Designing a minibinder for a staphylococcal cystatin-like fold lipoprotein

A phenylalanine on a loop marks this site on the target, a cystatin-like fold lipoprotein from Staphylococcus. Methionine and valine side chains join it in a nonpolar patch, with charged residues nearby.

Target sequence: MKKYYAFLLSLVLILGACGNKYDEEIDSVAKEVNKDISKNDEEFVRYNKDKANTYVYDDGNIIILNYKSMKDSDVDVYKLYKKNQTSGQYEYESGAAKKYMKNNEPDYKEENMK

Starting design, a helical minibinder of 81 residues: SPEQERTVQKILKEAQKLARRIVRAGKKSGALYQKYLNKLFFFLGAIDNEDLRLLRKAVRREVKDKDVKAVILNVINEVLA

This is the structural model for those sequences.
Amino acid sequence: MKKYYAFLLSLVLILGACGNKYDEEIDSVAKEVNKDISKNDEEFVRYNKDKANTYVYDDGNIIILNYKSMKDSDVDVYKLYKKNQTSGQYEYESGAAKKYMKNNEPDYKEENMK
Amino acid sequence: SPEQERTVQKILKEAQKLARRIVRAGKKSGALYQKYLNKLFFFLGAIDNEDLRLLRKAVRREVKDKDVKAVILNVINEVLA
């Protein structure tokens, strides 16, 4: 059993690589947005990529999340995350998501919001 | 556009709900006031600048409660700054 762990980990890594090119970047942004939401109260809906629209631009440098903002609201939000080239971390950038989407085409999109 | 106006009206409704809580909290607890104020910043900080400018006009035109209006306008202006 112990000697099979390295083999099983290798299988998991191969199977995990069957996702899209930007899975790691999307997961990083999901972590950041959900950390920020957790600080602000249970009224805000957490980002879940299976229930949201996710758009990747500029070879992963820009990621825009579109999802339901609050549990009791019909308001959807568009949140833009930009990769900091120095730290490699994604940082929220306010105010510009819809404008960016109008002027640019995504490299990848996943539209799961109903 | 009509679609954008509908979006702005939905945002206005939510902003007023949060602002009423902020005004109430200011009468009770500084910690609770700051908590709800942070929620309004978090909510409006996720709104594109074009929609925020239309929201600001709608708040000036449609919000009658002076304290609620002031709270929303102060947050919009800070987010746009």

The structures are computed, and every effect on binding is estimated from those models rather than measured.

At the start, binder helix 2 lies against target Phe44, Met70, Val75 and Val77. Helix 1 meets the target loop around Ser73, while the turn into helix 3 reaches target Gly95 and Lys98. Each step mutates the template, meaning the best binder so far.

Q: What follows from Phe43 to Tyr in helix 2, together with Asp48 to Lys in the next loop?

A: Predicted affinity is far lower, so the template stays. Binder Phe43 normally rests against target Phe44, Met70 and Val75, while binder Asp48 hydrogen-bonds to the target backbone at Ala97 and Lys98. A lysine side chain cannot accept such bonds, but the variant has no reliable placement and either mutation could be responsible.

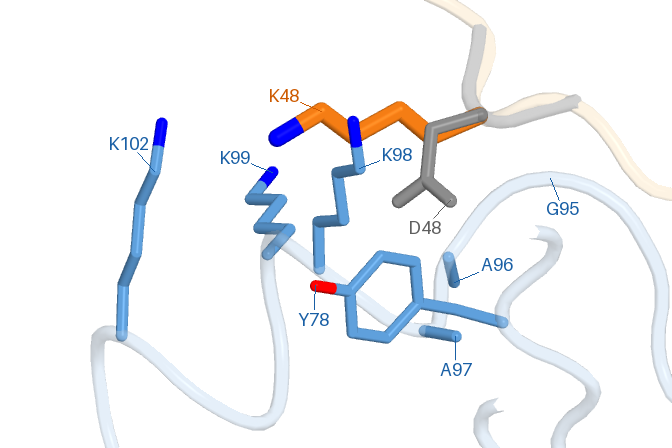
Asp48 to Lys, overlaid on the earlier pose, with the old side chain gray, the new one orange and target residues including Gly95, Ala97 and Lys98 blue. Dashes in these pictures mark polar contacts in a single prediction; the discussion ignores those that don't recur across predictions.

Q: How does Lys39 to Ile in helix 2 fare?

A: It is predicted to boost binding and enters the template. The lysine forms salt bridges with target Asp41 and Glu43; isoleucine gives these up but keeps contact with target Phe44. A nonpolar neighbour for that ring is probably worth more than charge pairs that compete with water.

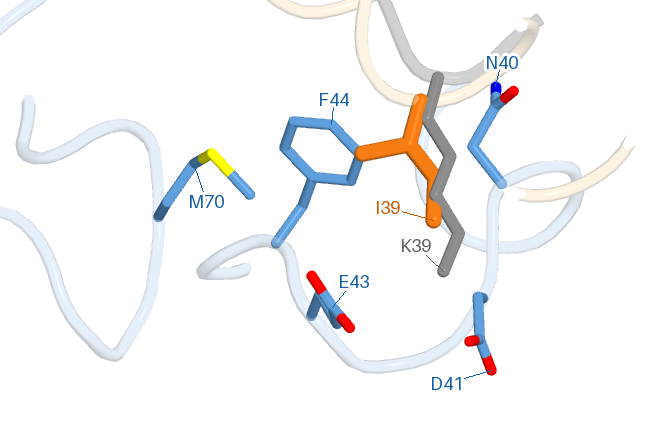
Lys39 to Ile beside target Asp41, Glu43 and Phe44.

Q: What about Lys35 to Arg, a turn earlier?

A: Predicted affinity hardly moves, and lysine stays. Its salt bridge to target Asp41 gives way to glancing contact with target Asn40 and Glu42, suggesting that the bridge contributes little.

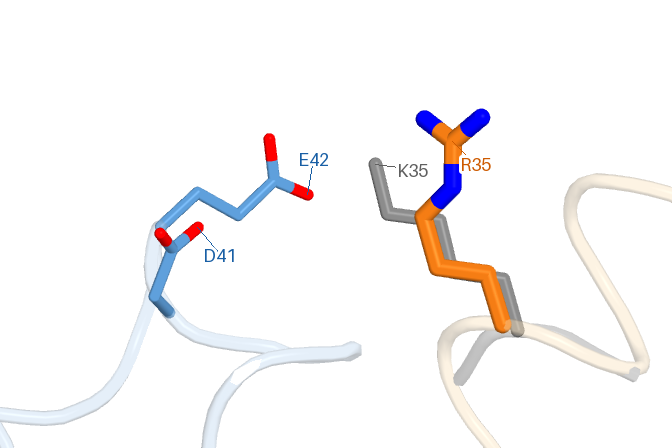
Lys35 to Arg near target Asp41 and Glu42.

Q: What do Phe42 to Ile and Gly45 to Ser do together in helix 2?

A: Predicted affinity is higher, and both are carried forward. Binder Phe42 spans target Asp36, Ile37, Asn40 and Phe44, whereas isoleucine keeps only Phe44. Serine preserves the backbone hydrogen bond to target Tyr92. A smaller residue at 42 may seat the helix more comfortably, though this step cannot separate the mutations.

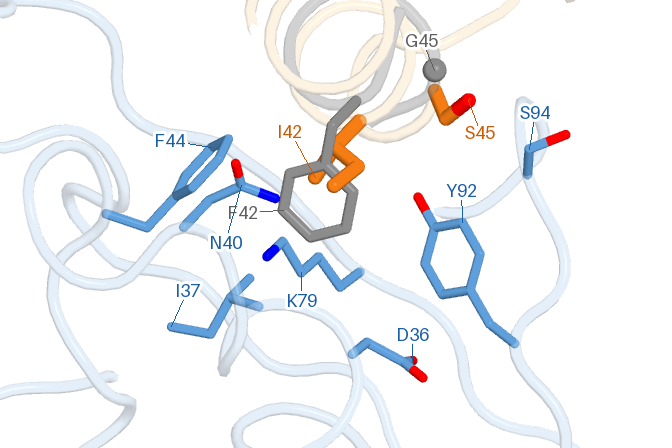
Phe42 to Ile and Gly45 to Ser with target Ile37, Phe44 and Tyr92.

Q: What comes of Glu14 to Gly in helix 1 with Glu50 to Pro in helix 3?

A: The pair is predicted to diminish binding sharply and is dropped. In the template, Glu14 lies against target Met70 and Ser73, and Glu50 grazes target Lys102. The variant's position on the target is uncertain. Glycine removes a contacting side chain, and both new residues can destabilize helices, so either might be the cause.

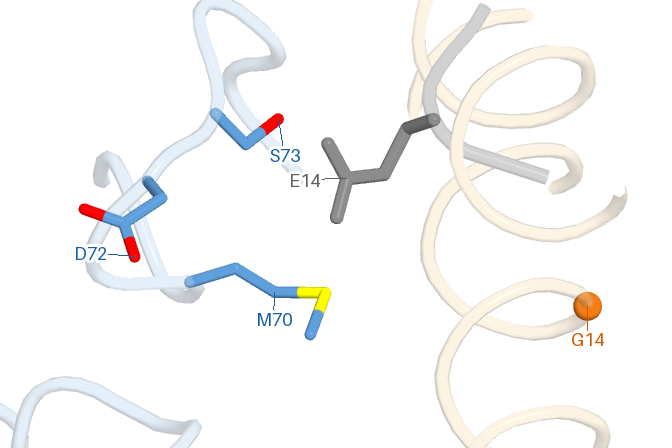
Glu14 to Gly, overlaid on the earlier pose, near target Met70, Asp72 and Ser73.

Q: How does Lys10 to Arg in helix 1 compare?

A: Predicted binding is about the same, leaving the template as it is. Lysine only brushes target Asp74 and Val75, while arginine settles against Asp74. Closer contact with the same positive charge apparently adds little.

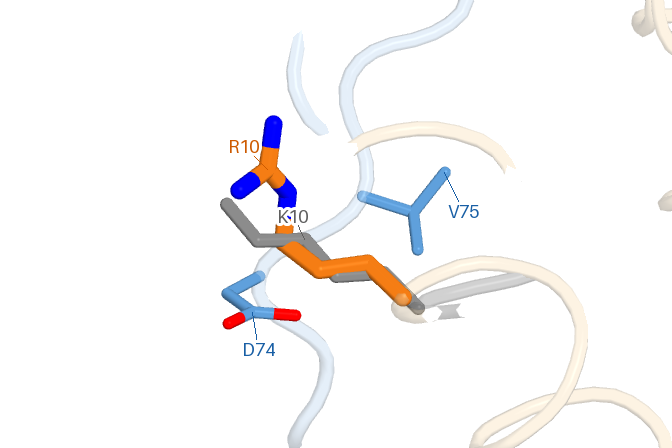
Lys10 to Arg beside target Asp74 and Val75.

Q: What happens with Ser45 to Gly, which restores the original helix 2 residue?

A: Predicted affinity holds level, and serine remains. The hydrogen bond to target Tyr92 uses the binder backbone, so either residue supplies it. This points to Phe42 to Ile as the source of the earlier joint gain.

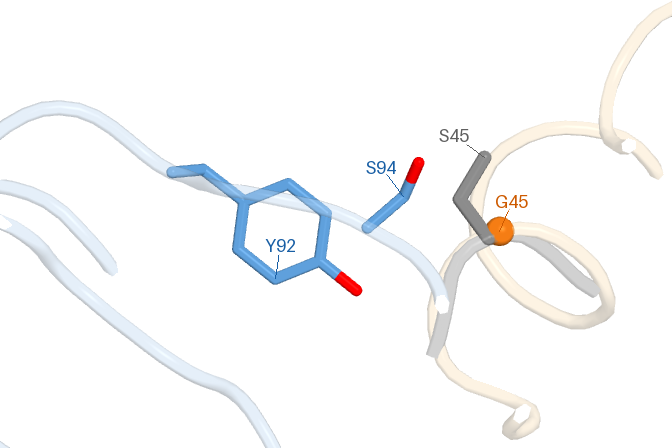
Ser45 to Gly near target Tyr92 and Ser94.

Q: What does Phe43 to Tyr do alone?

A: It is predicted to diminish binding greatly, so phenylalanine stays. The original ring contacts target Met70 and Val75, but tyrosine loses Val75. Binder Lys17 also loses its hydrogen bond to the backbone of target Asp72. The added hydroxyl probably fits poorly in this nonpolar patch, where it would have to shed water.

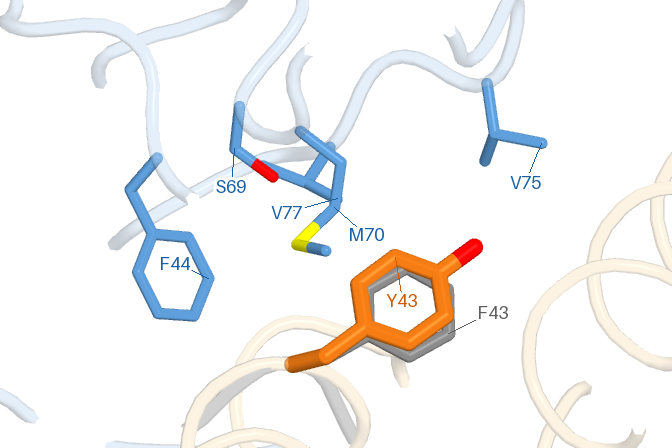
Phe43 to Tyr among target Phe44, Met70 and Val75.

Q: And Arg21 to Thr in helix 1, combined with Phe43 to Asp?

A: Predicted affinity is much lower, and neither is kept. No dependable complex emerges. Threonine cannot reproduce the arginine's salt bridge to target Glu43, and aspartate puts charge where the ring meets target Met70 and Val75. That fits a need for a nonpolar residue at 43, although each mutation's share is unknown.

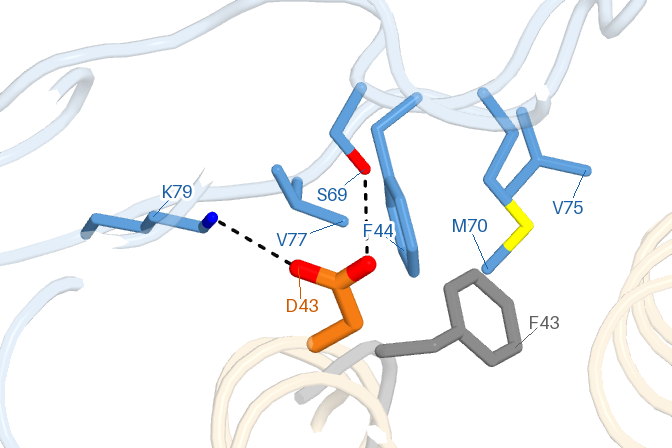
Phe43 to Asp with target Phe44, Met70, Val75 and Val77.

Q: What results from Glu14 to His in helix 1 plus Ala46 to Asp in helix 2?

A: Predicted binding is essentially unchanged, and the template stands. Histidine keeps contact with target Met70 and Ser73 and adds Asp72. Aspartate, like alanine, sits against target Val77 and Lys79, now forming a salt bridge with Lys79 as well as a hydrogen bond to target Tyr92. The cost of burying charge may offset these contacts, or the mutations may cancel.

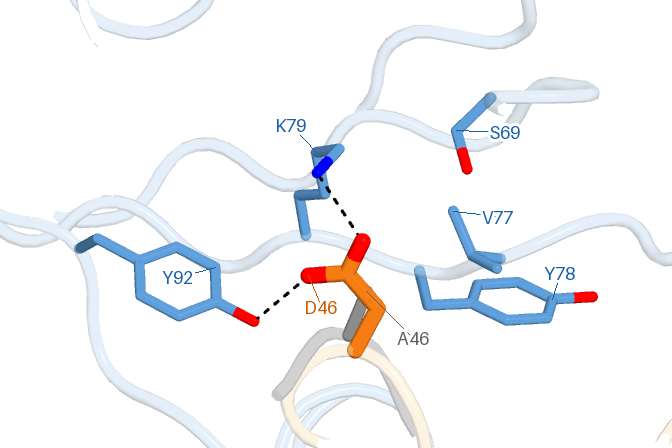
Ala46 to Asp beside target Val77, Lys79 and Tyr92.

Q: What is the effect of Lys17 to Tyr in helix 1?

A: Predicted affinity is similar, so lysine is retained. Its hydrogen bond to the backbone of target Asp72 becomes a faint touch from tyrosine. That bond seems dispensable on its own.

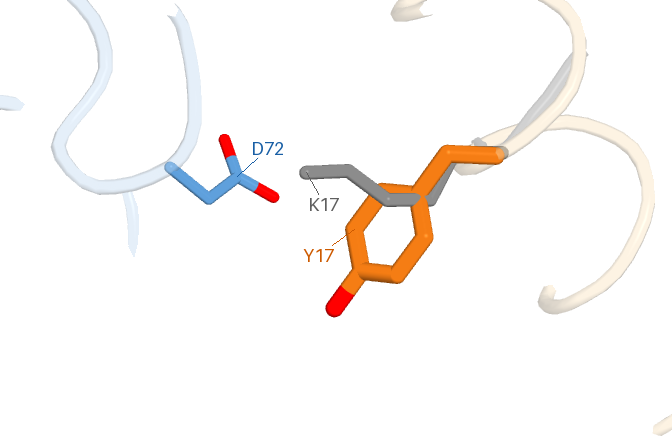
Lys17 to Tyr near target Asp72.

Q: How does Ala46 to Val in helix 2 turn out?

A: Predicted affinity is far lower, and alanine stays. Valine still meets target Val77 and Lys79, but presses against Tyr92 without the former backbone hydrogen bond. Binder Asp48 also loses a hydrogen bond to the backbone of target Lys99. Since aspartate is tolerated at 46, at least alongside binder His14, valine's branching close to the backbone is a likelier cause than size alone.

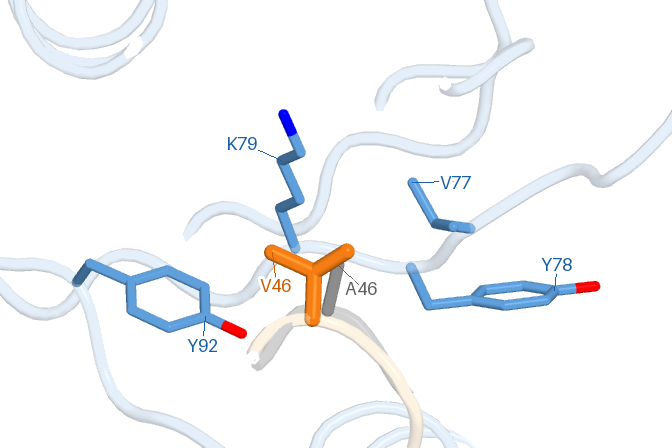
Ala46 to Val with target Val77, Lys79 and Tyr92.

Q: What if Ile39 to Lys accompanies Ser45 to Gly in helix 2?

A: Together they are predicted to diminish binding steeply, and both are discarded. Isoleucine lies against target Asn40, Glu43 and Phe44; lysine loses Asn40 but regains salt bridges to target Asp41 and Glu43. Glycine keeps the bond to target Tyr92 and is neutral alone, which implicates lysine. Even beside acidic residues, this position seems to prefer a nonpolar side chain.

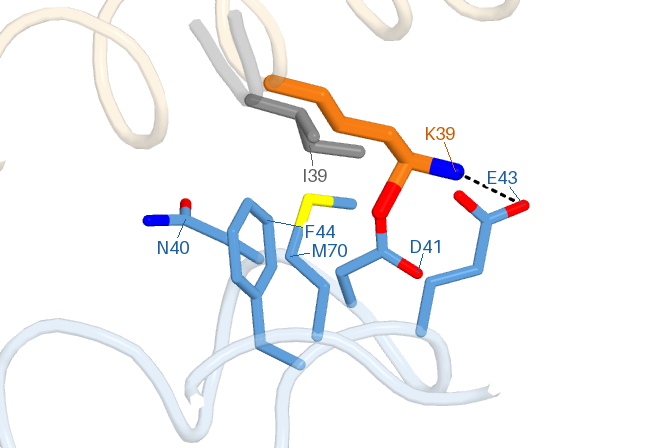
Ile39 to Lys among target Asn40, Asp41, Glu43 and Phe44.

Q: Where does Asn38 to His in helix 2 leave the design?

A: Its predicted affinity is comparable, and the mutation is set aside. Either residue merely skims target Asn40, probably too lightly to matter. A new hydrogen bond from binder Glu14 to target Ser73 brings no evident benefit.

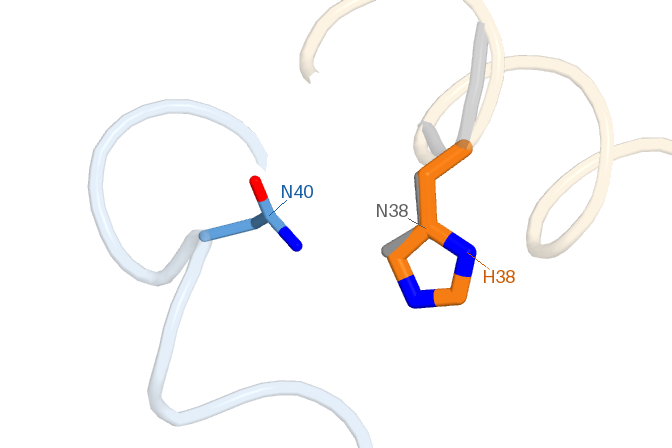
Asn38 to His near target Asn40.

Q: What follows from Glu14 to Gln in helix 1?

A: This mutation is predicted to boost binding and joins the template. Glutamine keeps contact with target Met70 and Ser73 and hydrogen-bonds to target Asp72, which also gains salt bridges from binder Lys17 and Arg21. Binder Lys10 settles against target Asp74. Swapping a carboxylate for a similarly sized amide plausibly relieves repulsion from this acidic loop.

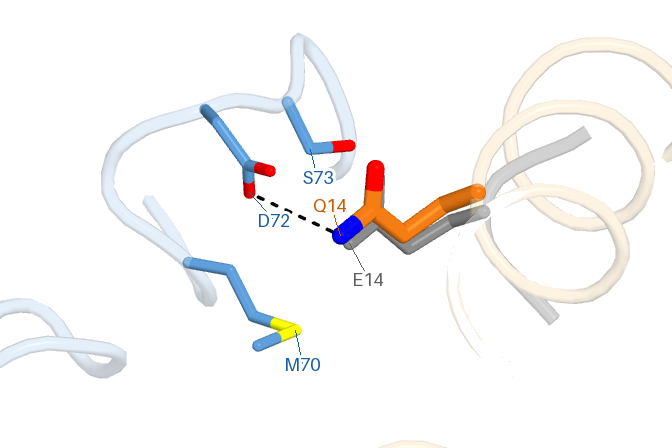
Glu14 to Gln beside target Met70, Asp72 and Ser73.

Q: How does Glu50 to Asp in helix 3 fare?

A: Predicted binding barely changes, and glutamate remains. Neither residue contacts the target consistently, so shortening the side chain presumably leaves the interface alone.

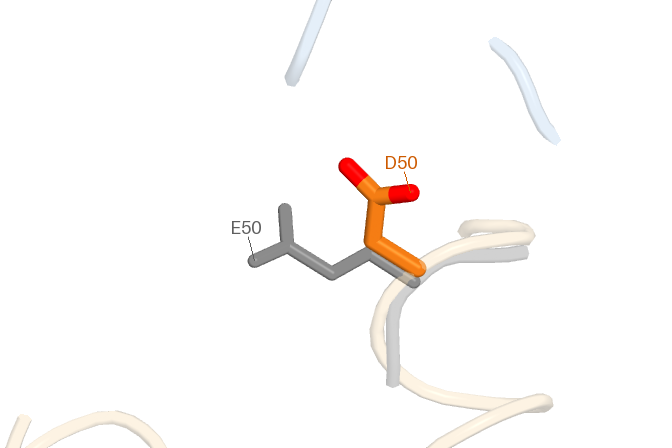
Glu50 to Asp, with no target residue close enough to draw.

Q: What does Ala31 to Glu do in helix 2?

A: It leaves predicted affinity about level and is not adopted. Both residues lack a lasting partner on the target, so the added charge probably faces solvent.

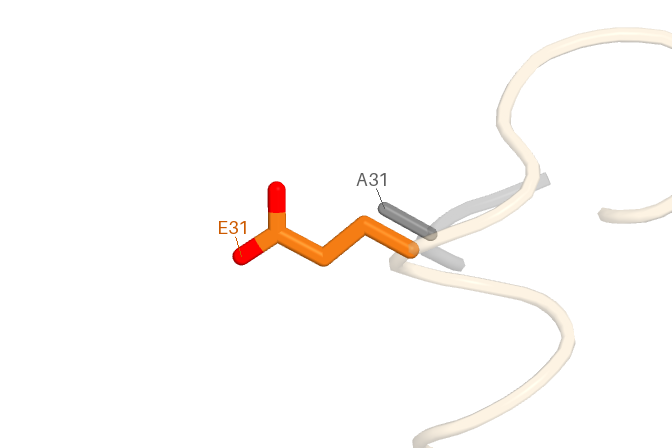
Ala31 to Glu, with no target residue within drawing range.

The best design carries Glu14 to Gln, Lys39 to Ile, Phe42 to Ile and Gly45 to Ser. Its interface is modelled with confidence, and its predicted affinity is far higher than the starting design's.

Final sequence: SPEQERTVQKILKQAQKLARRIVRAGKKSGALYQKYLNILFIFLSAIDNEDLRLLRKAVRREVKDKDVKAVILNVINEVLA

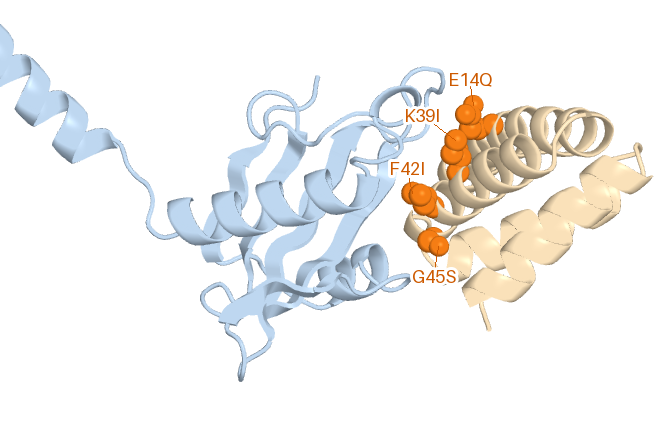
The final complex, with the target pale blue, the binder pale orange and side chains that differ from the start as orange spheres.

The predictions favor a nonpolar face on binder helix 2: Ile39 and Ile42 against target Phe44, and Phe43 among target Phe44, Met70 and Val75. Alanine suits binder position 46 beside target Val77, while serine or glycine at 45 supplies the backbone bond to target Tyr92. Facing target Asp72, they favor neutral, hydrogen-bonding Gln14 on the binder, with Lys17 and Arg21 nearby. Binder Asp48, Asn49 and Asp51 engage the target from Gly95 to Lys98, though none is tested alone.

The models argue against tyrosine at binder position 43, and probably charge there too, as well as valine at 46 and lysine at 39. At this site, predicted binding appears to depend more on well-fitted nonpolar side chains than on extra salt bridges.